Researcher: How can a small helical protein grip a surface where greasy side chains lie among acids and bases, covering the former without leaving the latter short of partners? That is the problem on this hemerythrin domain-containing protein from Gammaproteobacteria.

The target sequence is: MSETLYDALRESHEIQRSLFRKLLRTQPGTRARLDLFTQTRHEMAAHEAAEERFLYVPMLMDDMGLWSSRHALHEHHQIDELVEDLQSIDGHDEAWIETARQLSHKVHHHLREEEKKFFQVSGKILSDAQKVSLAAQYRKDYARMHRSFAAS

The starting 94-residue minibinder is: MKPIEEEFREEFEKLMEKHKSGEVDVGEASEEFIEIFLKLKKKEKKSEKERLRKAFVEAFIELVDLLAERAGEDEDELGSSLLRKLIKRMEKEQ

In silico complex, binder last:
């Protein structure tokens, strides 16, 4: 049985949910907060970049996929802005946890929309063969991004 | 008659050479890439959709990697920006 693109994407979604649960439980100014935020950023960046390339690029080729692709990319940008905001806040600052909660809320909303709406639209557009081949390409790029982060 | 994905690949390779030679900058290359895609999408047949999609995905990645490397920009941000431009152009074509 061959892995589909949606199987691969959902795996990262579960990792992201887990990372946010842990991140929001960290104490101000601890190394754990710094390390978990770094892990969260790396997971989100690797997932987001590979998802845009291997879900949304092929999806937007069909008129039916345009609205979903535009919406998803807009949310990716909003998430990126919140990540940047959170990076600029000292981990000791009381504002840190409030911004982290906003980021978590936005990401959870985004992941649910993808799983409930955008994957369904994509499923009408992509062939069964493409769902499998794009999964392999997603996995390769996702792994490359994580290796890059590990080497820095 | 040339398969649509080969026609796309040929146009794309000419564009890559224009950028490598300095004839077009990042913004101009991005716009020309979009024009090449829209031209071919307009004339594609139903039987060609999957092949053009595959060729487009491959070319998109190659272009973004090259432009980001040469401009010293984050390839993810450049890729997202190009995608948003393309979506806007496709919506206008509707």
């Amino acid at each position: 049985m061959s892995e589909t693109l949606y199987d691969a994407l959902r795996e990262s979604h579960e990792i992201q949910r887990s990372l946010f649960r842990k991140l929001l439980r960290t104490q101000p100014g601890t190394r754990a907060r710094l390390d978990l935020f770094t892990q969260t950023r790396h997971e989100m960046a690797a997932h987001e970049a590979a998802e845009e390339r291997f879900l949304y690029v092929p999806m937007l080729m069909d008129d039916m996929g345009l609205w979903s692709s535009r919406h998803a990319l807009h949310e990716h940008h909003q998430i990126d802005e919140l990540v940047e905001d959170l990076q600029s806040i000292d981990g000791h600052d009381e504002a840190w946890i409030e911004t982290a909660r906003q980021l978590s809320h936005k990401v959870h909303h985004h992941l649910r929309e993808e799983e409930k709406k955008f994957f369904q639209v994509s499923g009408k557009i992509l062939s069964d063969a493409q769902k499998v081949s794009l999964a392999a390409q997603y996995r390769k790029d996702y792994a490359r991004m994580h290796r890059s982060f590990a080497a820095s | 008659m040339k398969p649509i994905e080969e026609e796309f690949r040929e146009e794309f390779e000419k564009l890559m050479e224009k950028h490598k030679s300095g004839e077009v900058d990042v913004g101009e290359a991005s716009e020309e890439f979009i024009e090449i895609f829209l031209k071919l999408k307009k004339k594609e047949k139903k039987s060609e959709k999957e092949r053009l999609r595959k060729a487009f995905v491959e070319a998109f990645i190659e272009l973004v990697d090259l432009l980001a490397e040469r401009a010293g920009e984050d390839e993810d941000e450049l890729g997202s920006s190009l995608l948003r431009k393309l979506i806007k152009r496709m919506e206008k074509e509707q």

Modeller: All structures and binding outcomes here are computational estimates, and none has been measured. Each round alters the binder's baseline, the best design so far.

Researcher: The first swap is R53H, in helix 3. This arginine touches target P58, M61 and L126, and hydrogen-bonds to Q130 and the P58 backbone.

Modeller: Predicted affinity is essentially unchanged, so arginine stays. Histidine loses the hydrogen bonds but rests against target V57, P58 and M61. A new salt bridge from binder K49 to target D62 may help compensate.

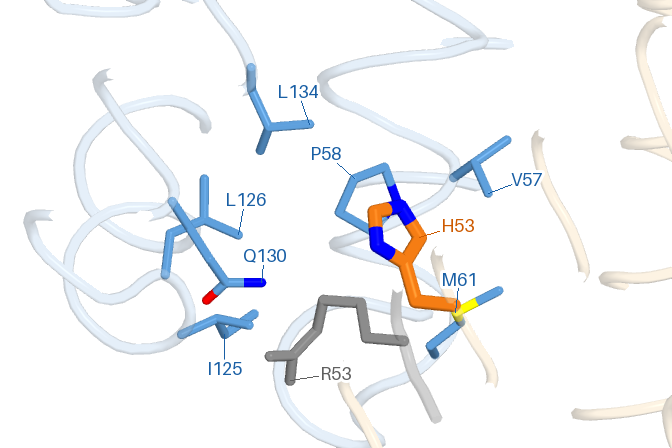
R53H near target V57, P58, M61 and Q130, with the old side chain gray, the new one orange and target residues blue. In every panel, a dashed line is a polar contact in that particular model; only those that persist from model to model count as bonds in the text.

Researcher: What about S80R, in helix 4? The serine hydrogen-bonds to target E52.

Modeller: That is computed to be favorable and joins the baseline. Arginine forms salt bridges with target E48, E52 and D80. Its length and positive charge probably suit an acidic cluster that serine only reaches the edge of.

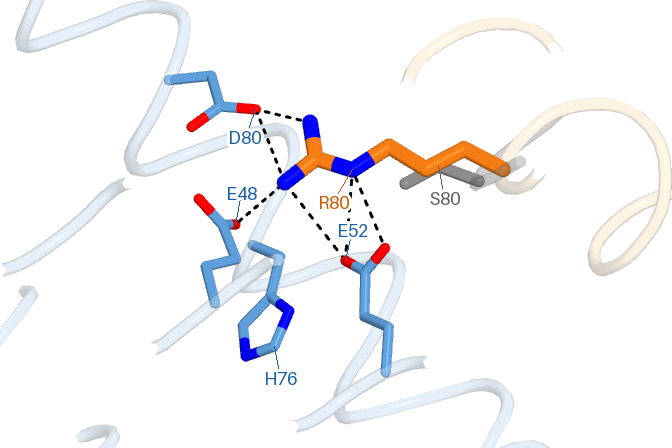
S80R with target E48, E52, H76 and D80.

Researcher: Now L83Y with E91D. The leucine touches target V57 and L73; the glutamate touches target L66 and pairs with R70.

Modeller: Predicted affinity decreases sharply, and both are dropped. No reliable bound arrangement emerges. Tyrosine might crowd the nonpolar patch, or the shorter aspartate might miss its partner, but their effects can't be separated.

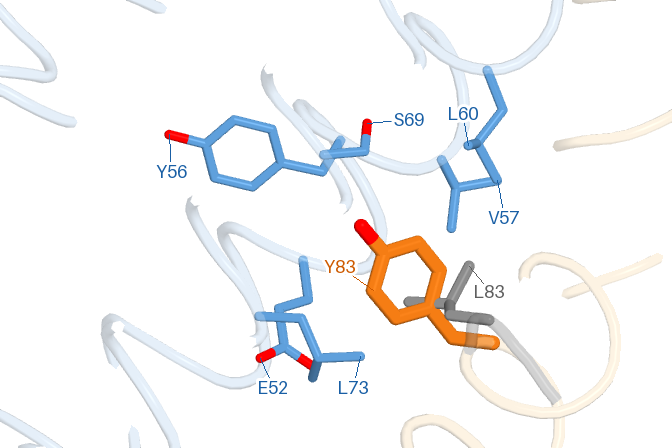
L83Y with target V57, L60 and L73.

Researcher: And E50H? This helix 3 glutamate hydrogen-bonds to target S127 and lies against Q130.

Modeller: It is computed to be strongly unfavorable, so glutamate stays. The binder's placement becomes uncertain. Histidine may lack the reach or charge to keep the bond to the target's loop serine.

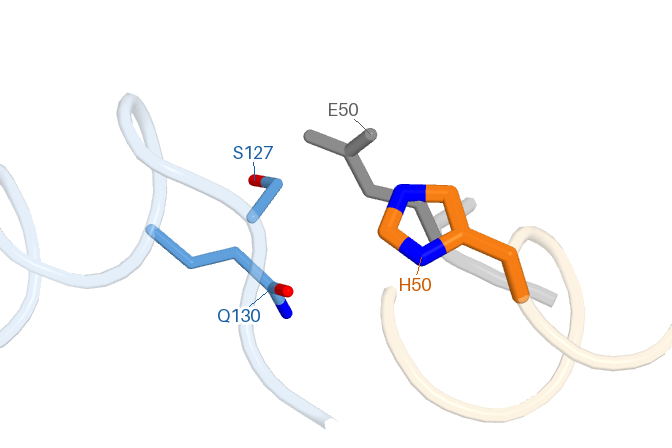
E50H with target S127 and Q130.

Researcher: I87Q replaces an isoleucine that contacts target L60, L66, S69 and R70.

Modeller: Predicted affinity holds about level, and the baseline stands. Glutamine still meets target L60 and R70, so this partly polar spot seems to tolerate an amide.

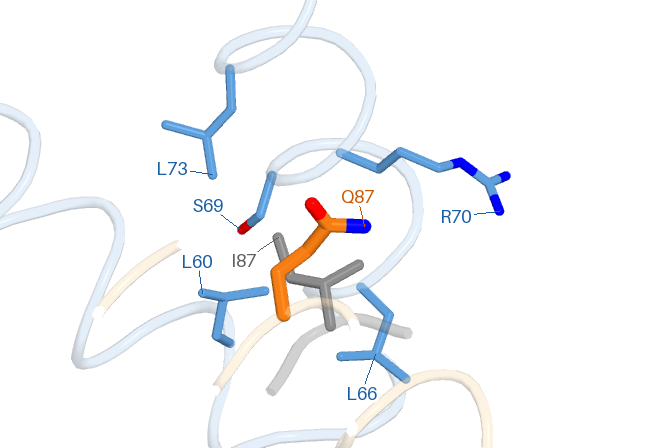
I87Q with target L60, L66, S69 and R70.

Researcher: What does E50L do, in place of the glutamate engaging target S127 and Q130?

Modeller: It brings a large decrease in predicted affinity and is discarded. Leucine only grazes target M61, and binder R53 loses its bond to target Q130. Removing a polar anchor may unsettle its neighbors.

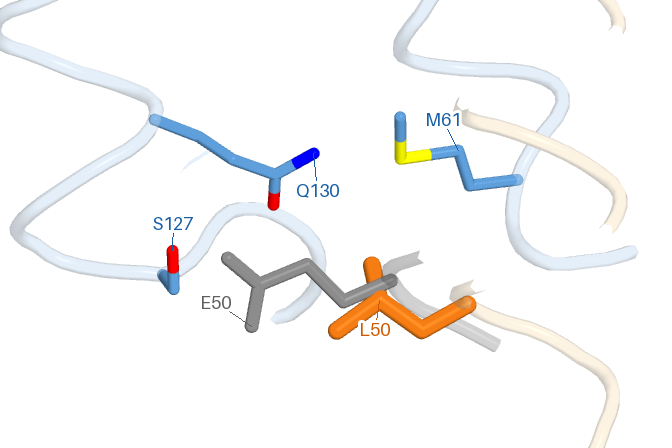
E50L with target M61, S127 and Q130.

Researcher: K54D reverses a charge in helix 3, where the lysine just brushes target Q130.

Modeller: Predicted affinity increases, and D54 is carried forward. Aspartate hydrogen-bonds to target Q130, its short carboxylate apparently well placed to accept a bond from the amide.

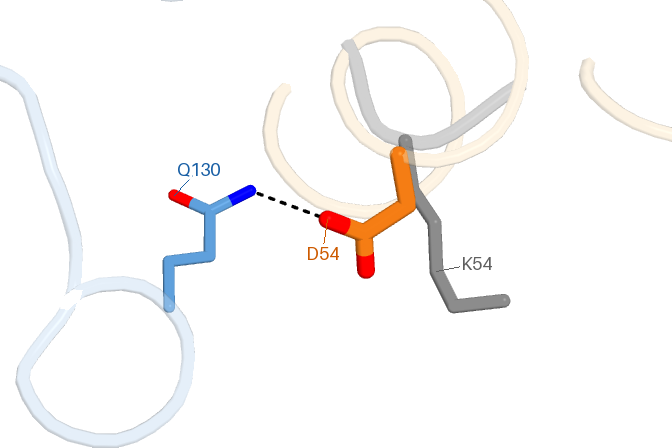
K54D with target Q130.

Researcher: Next is F60V. The phenylalanine sits against target V57.

Modeller: The swap is computed to be highly unfavorable and isn't kept. Valine hardly reaches target V57, probably leaving that nonpolar surface poorly covered.

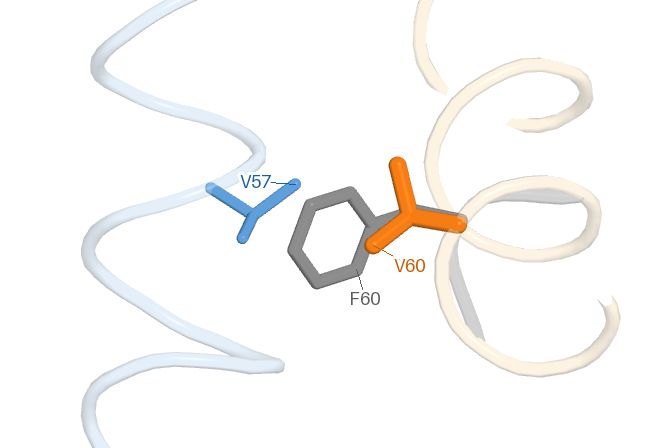
F60V with target V57.

Researcher: Suppose F37L comes with E50L. F37, in helix 2, touches target M61. E50 bonds to target S127 and now also has a backbone hydrogen bond with Q130.

Modeller: Predicted affinity decreases steeply, so neither stays. L37 still touches target M61, while L50 loses the hydrogen bonds. E50L's earlier result could explain this, leaving F37L's own effect unknown.

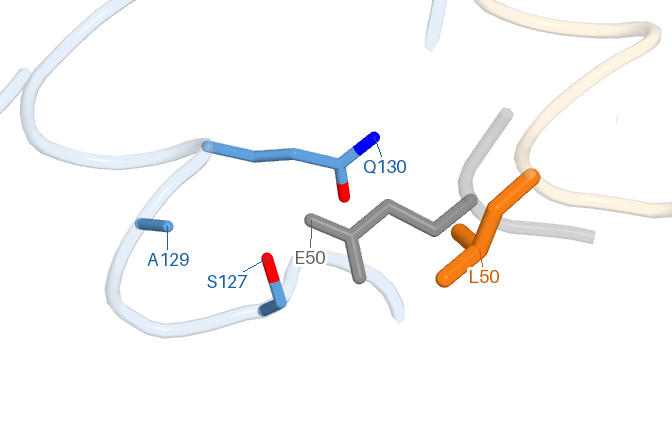
E50L with target S127, A129 and Q130.

Researcher: How does F56L fare? That ring contacts target V57 and M61.

Modeller: A large decrease in predicted affinity rules it out. Leucine keeps target M61 but loses V57, suggesting that the broad ring is needed to span them.

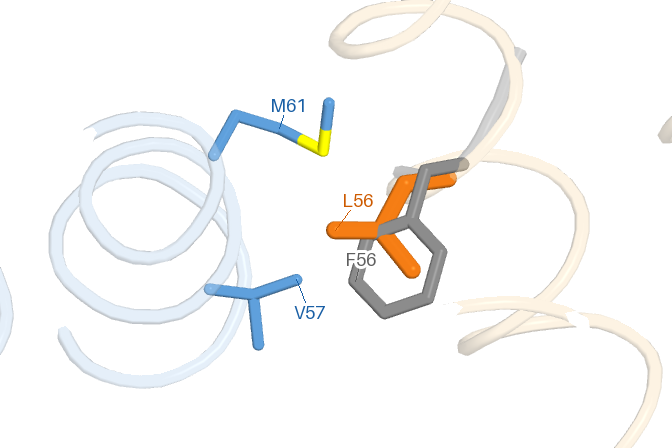
F56L with target V57 and M61.

Researcher: Consider I61T with R84Q. The isoleucine lies against target F54, and the arginine skims target L73 and H77.

Modeller: Together they are computed to be favorable, and both enter the baseline. T61 only grazes target R53 and F54, and Q84 grazes L73. Elsewhere, binder D65 gains a salt bridge to target R53, and binder R80 settles against target E52 and H76. The benefit may be indirect, and neither swap can claim it alone.

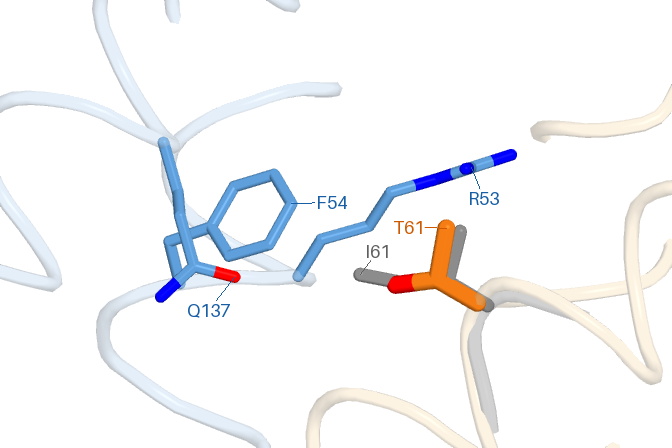
I61T with target R53, F54 and Q137.

Researcher: What about F60H, at the phenylalanine covering target V57?

Modeller: It is computed to be roughly neutral, so phenylalanine remains. Histidine keeps the contact with target V57. Given valine's result, a flat ring may matter more here than greasiness.

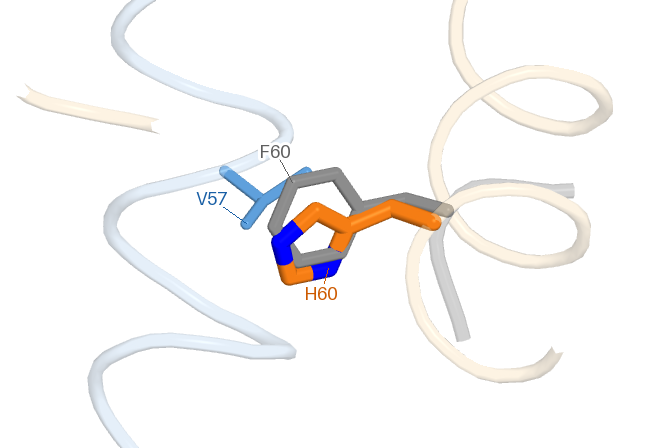
F60H with target V57.

Researcher: And E50L alone on this baseline, where the glutamate still bonds to target S127 and Q130?

Modeller: Predicted affinity again decreases greatly, and E50 is retained. Leucine touches target S127, but its side chain cannot hydrogen-bond. Contact alone seems a poor substitute for the carboxylate.

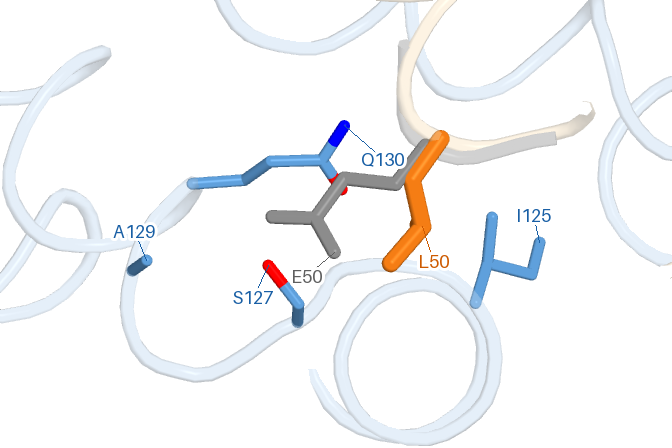
E50L with target I125, S127, A129 and Q130.

Researcher: Now F60H with D65M. The ring meets target V57, and the aspartate pairs with target R53.

Modeller: There is little change in predicted affinity, and neither is adopted. Histidine maintains its contact, while methionine gives up the salt bridge and brushes target D141 and R144. Since F60H alone is about neutral, that bridge looks dispensable.

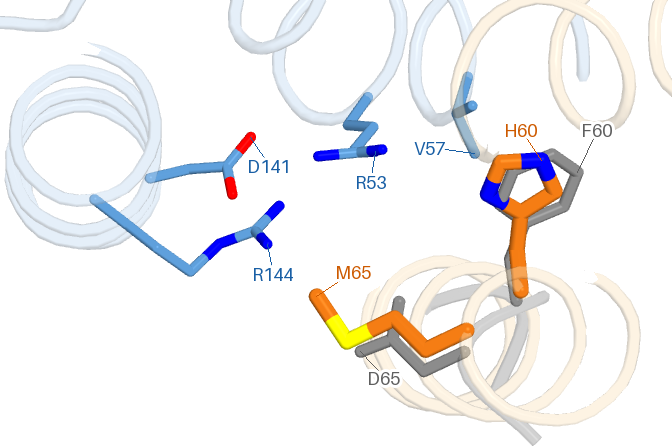
F60H and D65M with target R53, V57, D141 and R144.

Researcher: Take R80L with L86Y. The arginine bridges to target E48, E52 and D80 and touches H76; the leucine contacts target L60.

Modeller: The pair is computed to be very unfavorable and is set aside. L80 touches target L73 but forfeits the salt bridges. Y86 meets target L60 and M61 and bonds to the L60 backbone. Lost charge pairing is a plausible cause, though tyrosine may contribute.

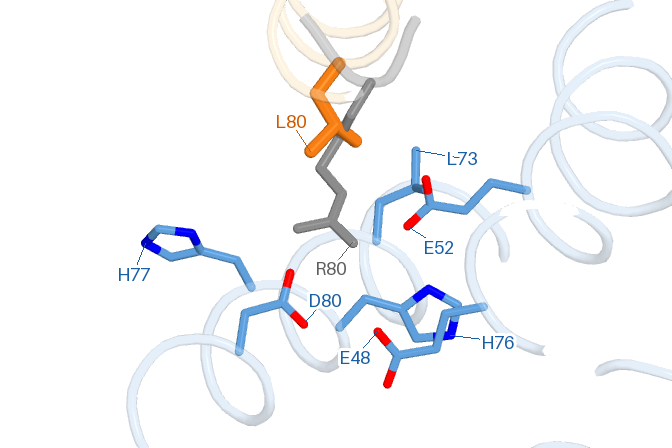
R80L with target E48, E52, L73 and D80.

Researcher: V57L enlarges the binder valine that rests on target F54 and P58.

Modeller: Predicted affinity decreases, so valine stays. Leucine contacts target F54 and V57 instead, and the backbone bond between binder E50 and target Q130 disappears. The extra bulk may nudge helix 3 out of position.

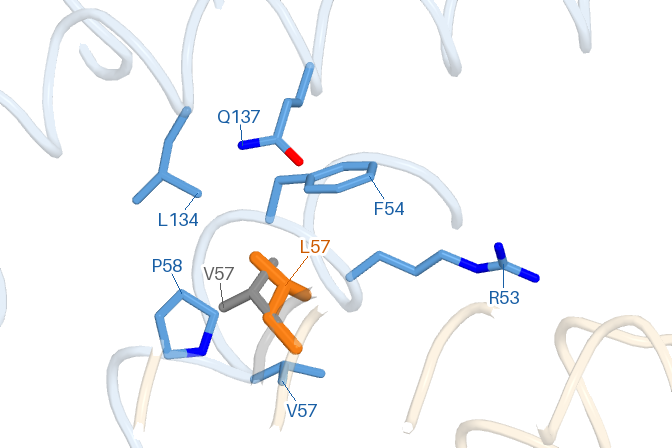
V57L with target F54, V57 and P58.

Researcher: What of F60I with R80K? The phenylalanine covers target V57, and the arginine engages target E48, E52, D80 and H76.

Modeller: They are computed to be strongly unfavorable, and the baseline stands. Isoleucine still touches target V57, and lysine keeps the salt bridges but loses H76. The contacts hardly explain so large a drop. Losing the ring would fit valine's result, but neither swap is isolated.

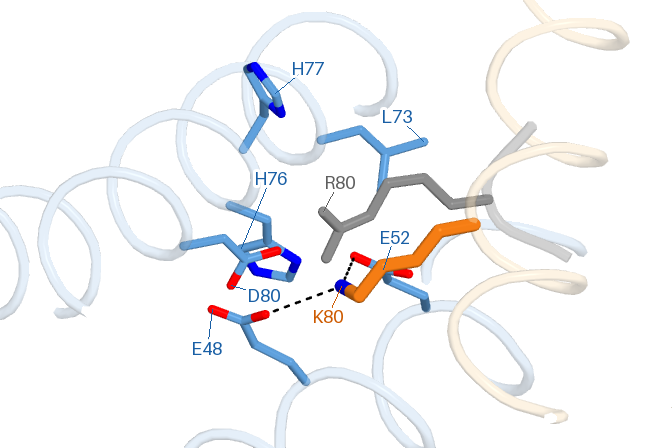
R80K with target E48, E52, H76 and D80.

Researcher: Which design is best overall?

Modeller: The one carrying K54D, I61T, S80R and R84Q, with a large increase in predicted affinity over the start and a confidently modelled interface.

Its sequence is: MKPIEEEFREEFEKLMEKHKSGEVDVGEASEEFIEIFLKLKKKEKKSEKERLRDAFVEAFTELVDLLAERAGEDEDELGRSLLQKLIKRMEKEQ

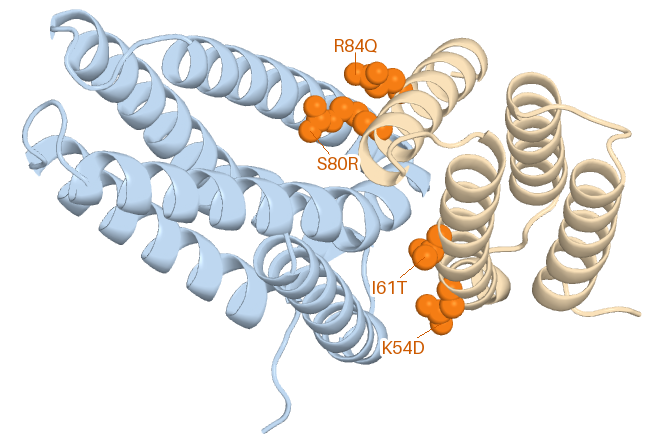
The final complex, with the target pale blue, the binder pale orange and side chains that differ from the start as orange spheres.

Researcher: So what does this target want from a binder?

Modeller: The predictions favor a nonpolar center with well-matched polar partners around it. On binder helix 3, that means phenylalanine at 56 spanning target V57 and M61, a compact valine at 57, and a ring at 60, either phenylalanine or histidine. Binder E50 and D54 supply hydrogen bonds to target S127 and Q130, while arginine at binder position 80 serves the target's acidic E48, E52 and D80.

Binder L83, L86, I87 and M90 cover the patch around target L60, and binder E75, D76 and E91 pair with target arginines, though of these only 87 is varied alone. Binder positions 53, 65 and 87 tolerate the replacements tried, and T61 and Q84 are favored as a pair.

The predictions argue against histidine or leucine at binder position 50, leucine at 56 or 57, and valine at 60. They also warrant caution about replacing R80, or combining L83Y with E91D, although that evidence comes from paired swaps.